# Nanobody design against a TorD/DmsD family chaperone from Serinicoccus

The target was a TorD/DmsD family molecular chaperone from Serinicoccus; the sequence shown may be one domain of it. Numbering is sequential along each chain.

Target sequence: MSVLPGPAGAALADALDDVAAAWTVLSTAFGREPEQAFVDALRSPEQLAAWPYEDPATSGGVRLLVRSGRGHDGRPESLEALRQDHRRLFVGPRPLLAAPWESVHRSRGGLVFDVQTLQVRDFYRRFGLQSPLLNKEPDDHVALEASFVATLALRALDALEVGDADGAEELVTGIRSFTDQHLQQWVPDLLERVEEHAETDYHLGLAGLTRGALGQLHHLGVASTLS

Starting nanobody, the first parent: QVQLVESGGSLVQPGGSLRLSCAASGRSILLEAMGWFRQAPGKEREFVAAIRWNVGSTNYADSAKGRFTLSRDNTKNTVYLQMNSLKPDDTAVYYCAAALFGIRRLLRGNPDYWGQGTQVTVSS

Folding the sequences together gives this model.
Amino acid sequence: MSVLPGPAGAALADALDDVAAAWTVLSTAFGREPEQAFVDALRSPEQLAAWPYEDPATSGGVRLLVRSGRGHDGRPESLEALRQDHRRLFVGPRPLLAAPWESVHRSRGGLVFDVQTLQVRDFYRRFGLQSPLLNKEPDDHVALEASFVATLALRALDALEVGDADGAEELVTGIRSFTDQHLQQWVPDLLERVEEHAETDYHLGLAGLTRGALGQLHHLGVASTLS
Amino acid sequence: QVQLVESGGSLVQPGGSLRLSCAASGRSILLEAMGWFRQAPGKEREFVAAIRWNVGSTNYADSAKGRFTLSRDNTKNTVYLQMNSLKPDDTAVYYCAAALFGIRRLLRGNPDYWGQGTQVTVSS
């Protein structure tokens, strides 16, 4: 029997809300070509002040995103520059500088659609989920892995609201297991490639936000019993 | 610039219905939560209902459950509060509210944006 009433349950709900918010934004940023409204919001100092995390990697990322909107010489990084950099890094058609699939970073041959792709698909299926891009995008794309984490966090919040402590615990364990077995095993390498090859502060800032958000996943559900 | 504009407040008889609307101009996908608060004369502002924009899940205050329904229209960046079975206790100024990045700050009464409010009066 599991019980999550009071301050411990509220703290977990707050942490899950942060996870859902951050990983939804990161999923969008990696999975879509930059769009003006999204870029304007993500570079706004007023809106970034509400970002859920404040660790050093996040703070550095925020400063770079703000600088992307202000410009090194007073001229903001243009939407075209952001889109060109996104394509160079993640899409193609040239060889990708920061390939956005787990299997490329973990498989011996560096191949798209390898054992990691199937492991990720099986993980999604364990929670009754399927990529909306099935057969169009390999399941181990960073945007899809981010969306999975956000989805599990939202489901855990729903479970807490109806008093389903066992369901919430299962979902939190799922997030931590997925982080340990997949995200942590390749996202740092992906971000290193972004940091090495990005031509925009926008993408350098995105890497900082992602480093911070990944670090926070390791603390999910742990500190609630020690405080 | 996010701006929230409420409409639909009116005078209604007990047992009646109203639909409130709140349009969010300047909304980005980072504005994850929208909802409604109300403030009756002489009382503190209180939570009524909120929705997560991306998934559509809703939260209701106990006083609203079963009588009020919150919904959204993605194409108009608008949320609706359908209020049924209205009682004199529902008389208040109803405020639209919105929060960036998550719903919990809104649920705690600390949203990032407030509307100007719309008056609902339920009189016998």
């Amino acid at each position: 029997m599991s019980v999550l009433p009071g301050p411990a349950g509220a703290a977990l709900a707050d942490a899950l809300d942060d996870v859902a918010a951050a990983w939804t934004v990161l999923s969008t940023a990696f999975g879509r070509e930059p769009e003006q409204a999204f870029v304007d919001a993500l570079r706004s100092p007023e809106q970034l002040a509400a970002w859920p995390y404040e660790d050093p990697a996040t703070s550095g990322g925020v400063r770079l995103l703000v600088r992307s909107g202000r410009g090194h010489d007073g001229r903001p990084e243009s939407l075209e520059a952001l889109r060109q950099d996104h394509r160079r890094l993640f899409v193609g058609p040239r060889p990708l500088l920061a390939a956005p699939w787990e299997s490329v970073h973990r498989s011996r041959g560096g191949l798209v659609f390898d054992v990691q792709t199937l492991q990720v698909r099986d993980f999604y299926r364990r929670f009754g989920l399927q990529s909306p891009l099935l057969n169009k995008e390999p399941d181990d794309h960073v945007a899809l892995e981010a969306s999975f984490v956000a989805t599990l966090a939202l489901r855990a919040l729903d479970a807490l609201e109806v008093g389903d402590a066992d369901g919430a615990e299962e979902l939190v364990t799922g997030i931590r297991s997925f982080t340990d077995q997949h995200l942590q095993q390749w996202v740092p390498d992906l971000l290193e490639r972004v940091e090495e090859h990005a031509e925009t502060d926008y993408h350098l800032g995105l890497a900082g936000l992602t480093r911070g958000a990944l670090g926070q996943l390791h603390h999910l559900g742990v500190a609630s019993t020690l405080s | 610039q996010v701006q929230l504009v409420e409409s639909g407040g009116s005078l209604v008889q007990p047992g009646g219905s109203l639909r409130l609307s709140c349009a969010a101009s300047g909304r980005s996908i980072l504005l994850e939560a929208m909802g409604w608060f109300r403030q009756a004369p002489g009382k503190e502002r209180e939570f009524v209902a909120a929705i997560r924009w991306n998934v559509g899940s809703t939260n209701y205050a106990d006083s609203a459950k079963g009588r009020f329904t919150l919904s959204r229209d993605n194409t108009k960046n608008t949320v609706y509060l359908q209020m049924n079975s209205l009682k004199p206790d529902d008389t208040a100024v109803y405020y639209c509210a919105a929060a960036l990045f998550g719903i919990r700050r809104l649920l705690r009464g600390n949203p990032d944006y407030w509307g100007q409010g719309t008056q609902v009066t339920v009189s016998s």

Every structure and every binding effect described here was inferred by computation; none was observed in an experiment.

## CDR2 facing Asp17 and Leu154

The first design carried p.Arg52Leu, in the binder's second loop (CDR2). In the parent, Arg52 formed a salt bridge with the target's Asp17 and packed against its Leu154. The substitution was predicted to render the binder far less potent at binding the target, so the parent was kept. The model did not settle on a reliable placement for this variant, so there were no new contacts to read. A likely reason is charge: leucine could still offer a greasy surface to Leu154, but it could not pair with the acidic Asp17.

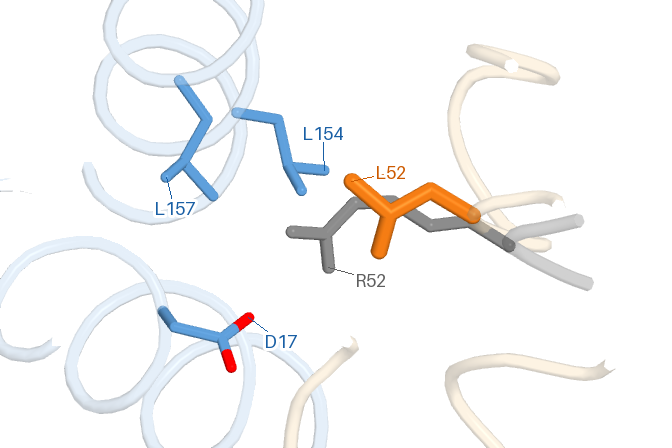
Close-up of p.Arg52Leu, with the old side chain in gray, the new one in orange and the target's Asp17, Leu154 and Leu157 in blue. Each close-up shows one of several predicted models, with close polar atoms joined by dashes; the discussion ignores those that don't recur across predictions.

## CDR1 beside Ala37 and Phe38

The next design carried p.Leu31Ile, in the binder's first loop (CDR1). Leu31 had no lasting contact with the target. For p.Leu31Ile, the predicted consequence was that binding held at about the parent's level, and the parent was not replaced. Ile31 also stayed clear of the target, although the binder's Ser28 gained a hydrogen bond to the target's Gln47. The likely reason for so little change is that one aliphatic side chain replaced another of the same size where neither met the target.

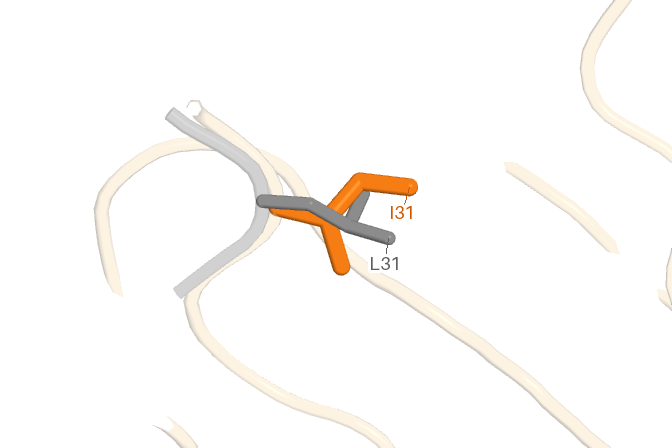
Close-up of p.Leu31Ile, where no target residue is close enough to be drawn.

Two substitutions came together in the following design: p.Ile29Ala in CDR1 and p.Trp53Leu in CDR2. Ile29 had packed against the target's Phe38, while Trp53 had made no steady contact. Flag on p.Ile29Ala with p.Trp53Leu: a large predicted affinity gain. This design became the new parent. Ala29 now sat against the target's Ala37, and Leu53 still touched nothing steadily. Elsewhere, the binder's Arg27 packed against Asp40 and Ala41, and its Gln1 formed a hydrogen bond with Glu46. In exchange, Leu30 lost its contact with Val25, and Phe101 lost its contact with Gln47. The smaller side chain at position 29 may have let CDR1 settle differently, but the two changes were never separated, so neither can be credited.

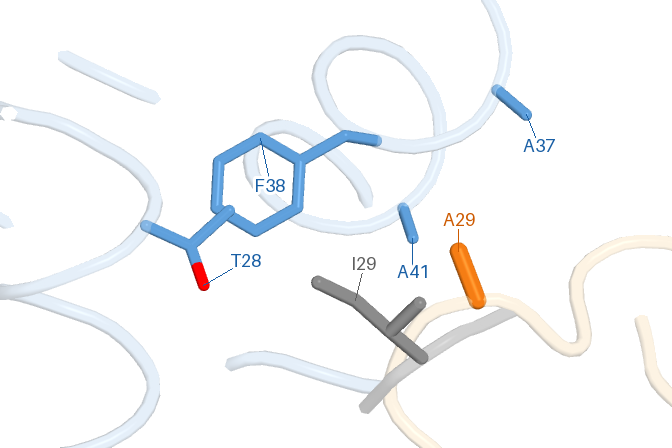
Close-up of p.Ile29Ala with the target's Thr28, Ala37, Phe38 and Ala41.

Another pair followed: p.Ala29Ser in CDR1 and p.Arg104His in the third loop (CDR3). Ala29 rested on the target's Ala37. Arg104 packed against Ala13, Asp14 and Asp17, formed a salt bridge with Asp14, and made a hydrogen bond to Asp17 through its own backbone. Against the target, the p.Ala29Ser, p.Arg104His variant was predicted to perform far worse than the parent, which stayed in place. Again the model gave no dependable placement. One plausible cause is that histidine, shorter and mostly uncharged at neutral pH, was a poor substitute for arginine beside two aspartates, though the serine may have contributed.

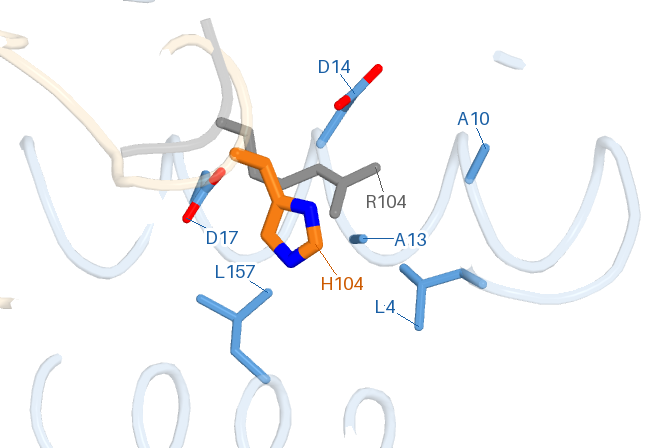
Close-up of p.Arg104His with the target's Leu4, Ala10, Ala13, Asp14, Asp17 and Leu157.

## CDR2 and the far end of CDR3

The substitution p.Asn54Gln was then made in CDR2, where Asn54 only grazed the target's Thr24. It was predicted to render the binder neither more nor less potent at binding the target, and the parent was retained. Gln54 grazed Thr24 in the same way. The result probably reflects how alike the two residues are: both end in an amide, and glutamine is only slightly longer.

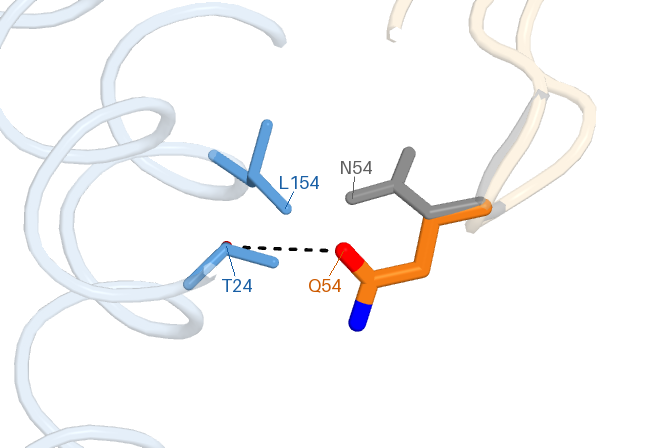
Close-up of p.Asn54Gln with the target's Thr24 and Leu154.

The next design combined p.Asn59Met in CDR2 with p.Tyr113Arg at the end of CDR3. In this parent, Asn59 lightly brushed the target's Glu161, and Tyr113 formed a hydrogen bond with Gln47. The predicted consequence of p.Asn59Met with p.Tyr113Arg was that binding worsened greatly, and the parent stayed. Yet both new residues found contacts: Met59 packed against Glu161, and Arg113 packed against Glu46 and formed a salt bridge with it. Leu30 also gained Val25, and Phe101 gained Ala21. Against this, Arg27 lost its packing on Ala41 and Ser44 and its backbone hydrogen bond to Gln47. That disruption may have cost more than the new salt bridge returned, but the contacts do not settle the matter, nor do they show which substitution was responsible.

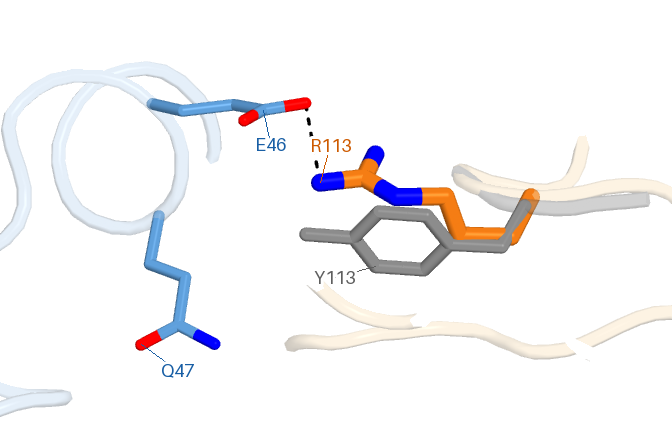
Close-up of p.Tyr113Arg with the target's Glu46 and Gln47.

Position 55 in CDR2 and position 108 in CDR3 changed together next, as p.Val55Thr and p.Arg108Lys. Val55 had only a marginal contact with the target's Leu154, whereas Arg108 formed a salt bridge with Asp14. Flag on p.Val55Thr with p.Arg108Lys: a predicted affinity gain. This design became the parent. Thr55 remained marginal to Leu154, Lys108 kept the salt bridge with Asp14, and Gln1 lost its hydrogen bond to Glu46. Lysine's positive charge plausibly explains why the salt bridge survived, but nothing in the contacts explains the gain itself.

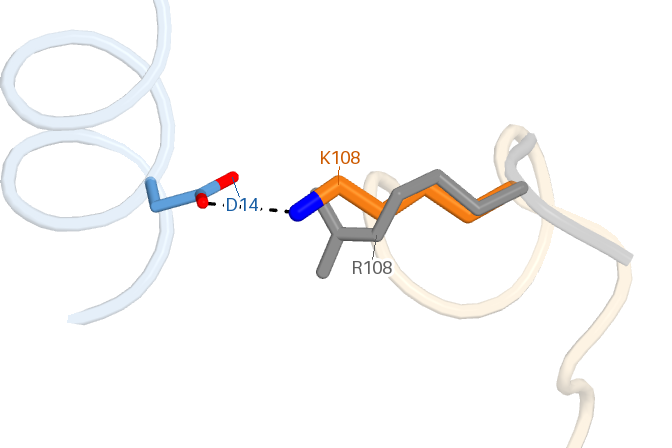
Close-up of p.Arg108Lys with the target's Asp14.

## CDR1 and CDR3 across the target's helices

The next pair was p.Leu30Phe in CDR1 and p.Arg104Tyr in CDR3. Leu30 packed against the target's Phe38, Ala41 and Leu42; Arg104 still held Asp14 by a salt bridge, lay against Ala13, Asp14 and Asp17, and made its backbone hydrogen bond to Asp17. Against the target, the p.Leu30Phe, p.Arg104Tyr variant was predicted to perform far worse than the parent, which was kept. Phe30 preserved the old contacts and added Val25. Tyr104 packed against Ala13, Asp17 and Leu157 and kept the backbone hydrogen bond, but the salt bridge was gone. Ala29 also came away from Ala37, Tyr113 exchanged its hydrogen bond to Gln47 for one to Glu46, and Gln1 gained a backbone hydrogen bond to Glu46. The loss of positive charge beside Asp14 is the likeliest reason, though the part played by Phe30 remains unknown.

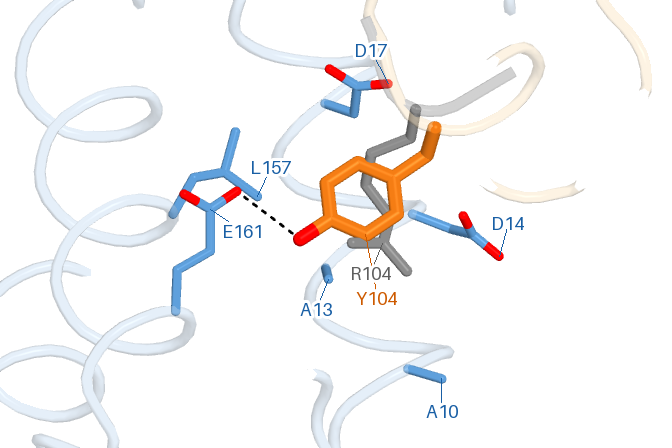
Close-up of p.Arg104Tyr with the target's Ala10, Ala13, Asp14, Asp17, Leu157 and Glu161.

A single CDR3 substitution, p.Leu100Gln, came next. Leu100 packed against the target's Gln47 and Ala50. The change was predicted to render the binder less potent at binding the target, and the parent remained. Gln100 formed a hydrogen bond with Gln47 and still packed against it, but no longer covered Ala50. Arg27 also lost its packing on Asp40, Ala41 and Ser44. A polar amide was probably a poorer match than leucine for the nonpolar surface at Ala50.

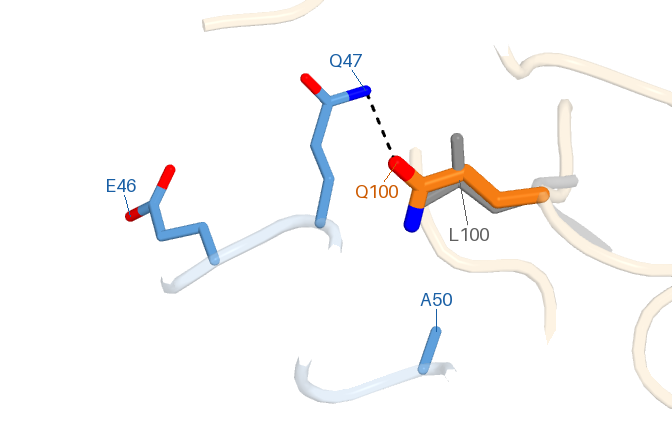
Close-up of p.Leu100Gln with the target's Glu46, Gln47 and Ala50.

In CDR1, p.Glu32Gln altered a residue that packed against the target's Ala21. For p.Glu32Gln, the predicted consequence was that binding improved, and this design became the parent. Gln32 kept its packing on Ala21, and its side chain added a hydrogen bond to that residue's backbone. Leu100 lost its contact with Ala50. The likely benefit was a neutral amide that could bond to the backbone without bringing a negative charge to a surface that already contained Asp14 and Asp17.

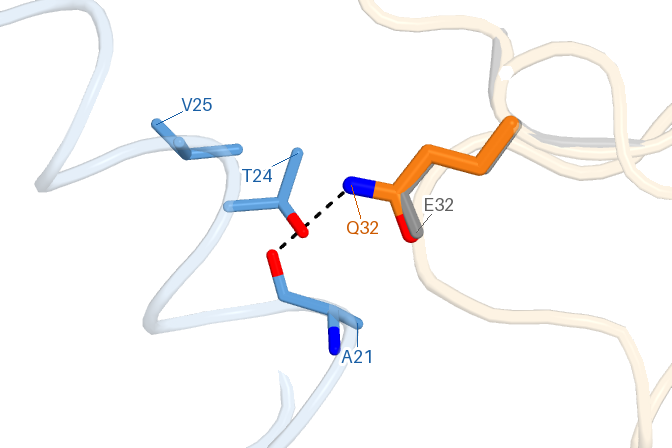
Close-up of p.Glu32Gln with the target's Ala21, Thr24 and Val25.

## The tip of CDR3 and its neighbors

Two CDR3 substitutions were then combined, p.Gly102Thr and p.Asp112Ser. Gly102 skimmed the target's Asp17 and Ala21, and Asp112 just reached Ala50. Flag on p.Gly102Thr with p.Asp112Ser: a large predicted affinity loss. The parent was unchanged. Thr102 packed against Asp17, while Ser112 had no lasting contact. Leu100 regained Ala50 and Phe101 gained Gln47, but Gln32 lost both its packing and its hydrogen bond at Ala21. The added bulk at position 102 may have pushed neighboring parts of the interface out of place, although this pair could not separate it from the change at 112.

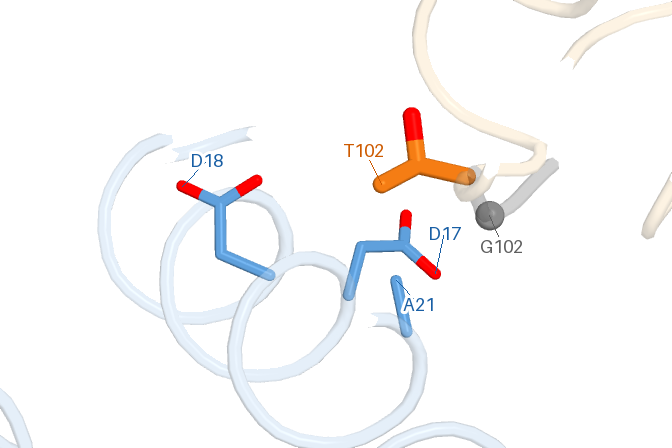
Close-up of p.Gly102Thr with the target's Asp17, Asp18 and Ala21.

The substitution p.Phe101Trp was made beside that glycine. Phe101 packed against the target's Val25, Ala50, Trp51 and Pro52. Against the target, the p.Phe101Trp variant was predicted to perform far worse than the parent, which was retained. Trp101 kept all four contacts, and its side chain added hydrogen bonds to the backbone of Gln47 and Ala50; Gln1 also bonded to Glu46. Tryptophan's larger size may have strained a site that suited phenylalanine, but the contacts alone do not account for the loss.

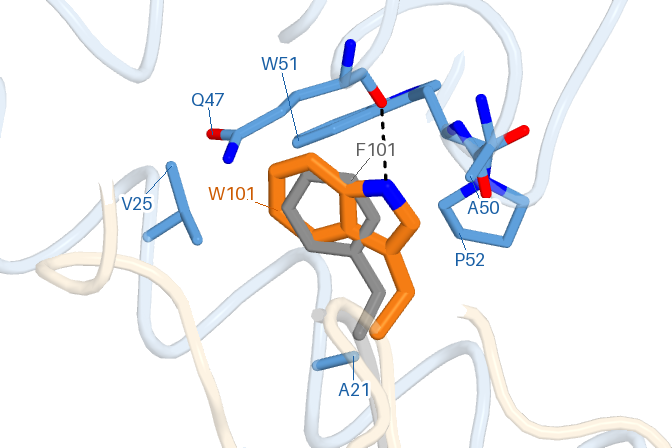
Close-up of p.Phe101Trp with the target's Ala21, Val25, Gln47, Ala50, Trp51 and Pro52.

At the end of CDR3, p.Tyr113Thr replaced a residue that formed a hydrogen bond with the target's Gln47. The substitution was predicted to render the binder neither more nor less potent at binding the target, and the parent stayed. Thr113 made no steady contact. The smaller residue gave up the bond at no evident cost, which suggests that the bond had contributed little.

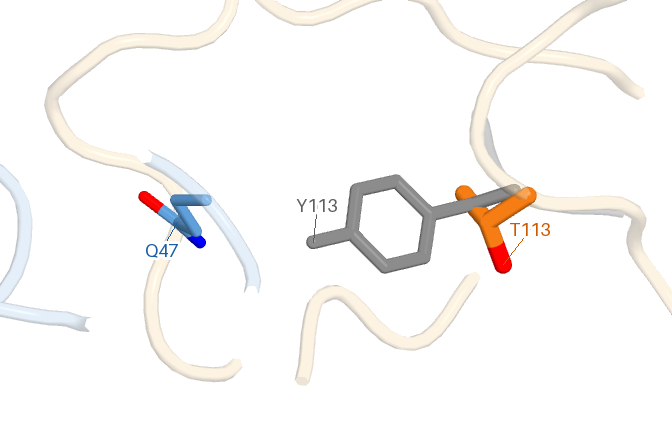
Close-up of p.Tyr113Thr with the target's Gln47.

The next design joined p.Leu30Glu in CDR1 to p.Ile103Leu in CDR3. Leu30 packed against the target's Val25, Phe38, Ala41 and Leu42, and Ile103 made a backbone hydrogen bond to Asp17. The predicted consequence of p.Leu30Glu with p.Ile103Leu was that binding worsened greatly, and the parent was kept. Glu30 retained only Phe38 and Ala41, Leu103 kept the backbone bond, and Ser57 gained a hydrogen bond to Asp158. Placing a negative charge against a nonpolar patch is the likelier cause, though the pair was not tested apart.

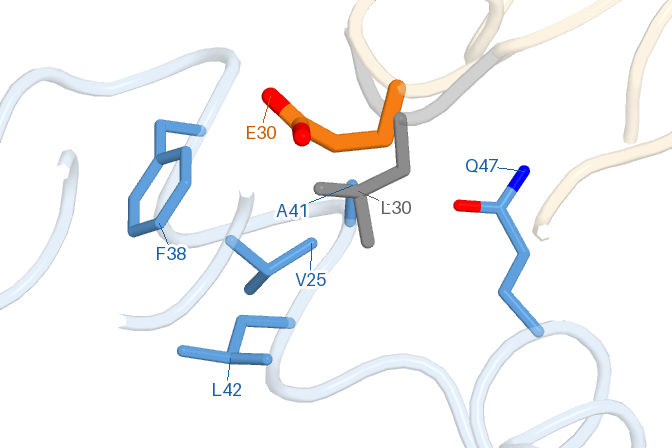
Close-up of p.Leu30Glu with the target's Val25, Phe38, Ala41, Leu42 and Gln47.

Position 102 was changed again, this time alone, as p.Gly102Val. Gly102 still made only slight contact with the target's Asp17 and Ala21. Flag on p.Gly102Val: a large predicted affinity loss. The parent was not replaced. Val102 packed against Asp17, Leu100 regained Ala50, and Arg104 added a salt bridge with Asp18 and a side-chain hydrogen bond to the backbone of Asp14. However, Gln32 lost both contacts with Ala21, and Ile103 lost its backbone hydrogen bond to Asp17. A side chain at this position probably took up room that the neighboring contacts needed.

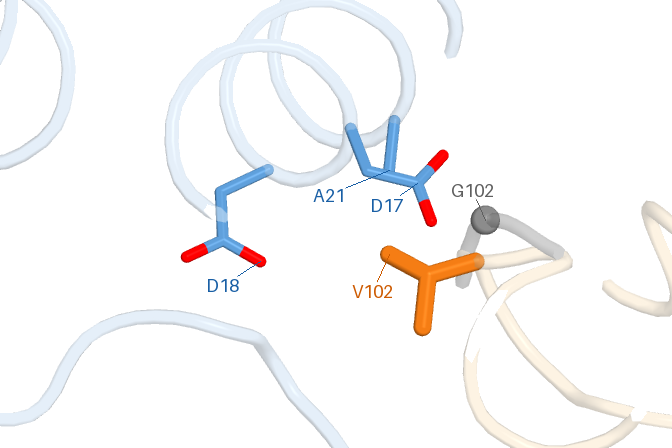
Close-up of p.Gly102Val with the target's Asp17, Asp18 and Ala21.

## The complete interface

The overall best was the p.Glu32Gln design, which also carried p.Ile29Ala, p.Trp53Leu, p.Val55Thr and p.Arg108Lys. It was predicted to bind far better than the starting nanobody.

Final nanobody: QVQLVESGGSLVQPGGSLRLSCAASGRSALLQAMGWFRQAPGKEREFVAAIRLNTGSTNYADSAKGRFTLSRDNTKNTVYLQMNSLKPDDTAVYYCAAALFGIRRLLKGNPDYWGQGTQVTVSS

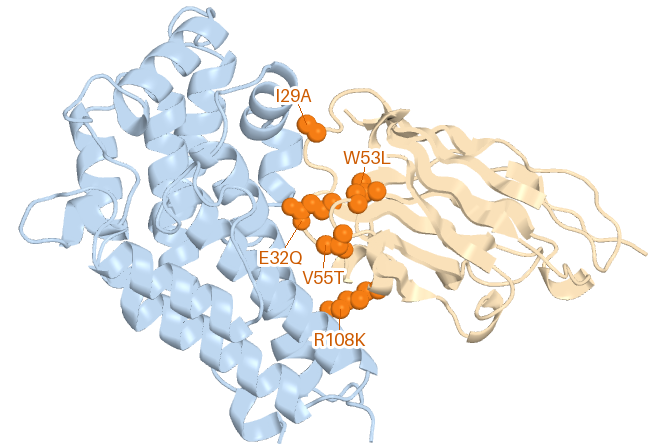
The whole final complex, with the target in pale blue, the binder in pale orange and the side chains that differ from the start as orange spheres.

## What this target wants from a binder

The predictions favored positive charge facing the target's acidic helix. Arg52 paired with Asp17, and its replacement by leucine alone was predicted to be very costly. Arg104 and Lys108 both paired with Asp14. Histidine and tyrosine at 104 each accompanied a large predicted loss, but always with a second substitution, so the case for arginine there is strong rather than proven. At 108, lysine kept the salt bridge that arginine had made.

Nonpolar side chains suited the surface around Val25, Phe38, Ala41 and Ala50. Leucine at 100 was favored over glutamine, and phenylalanine at 101 over the larger tryptophan. Leucine at 30 was also favored, with the caution that phenylalanine and glutamate were tried there only in pairs. Small alanine at 29 belonged to a much improved design, but its own share is unknown.

Position 32 favored a neutral amide that could reach the backbone of Ala21, and position 102 favored glycine. Conservative swaps at 31 and 54 changed little, and Tyr113 could become threonine without predicted harm. The predictions advise against removing the charge at 52, adding bulk at 102, or judging a design by its contact list alone: several variants gained contacts and were still predicted to bind far worse.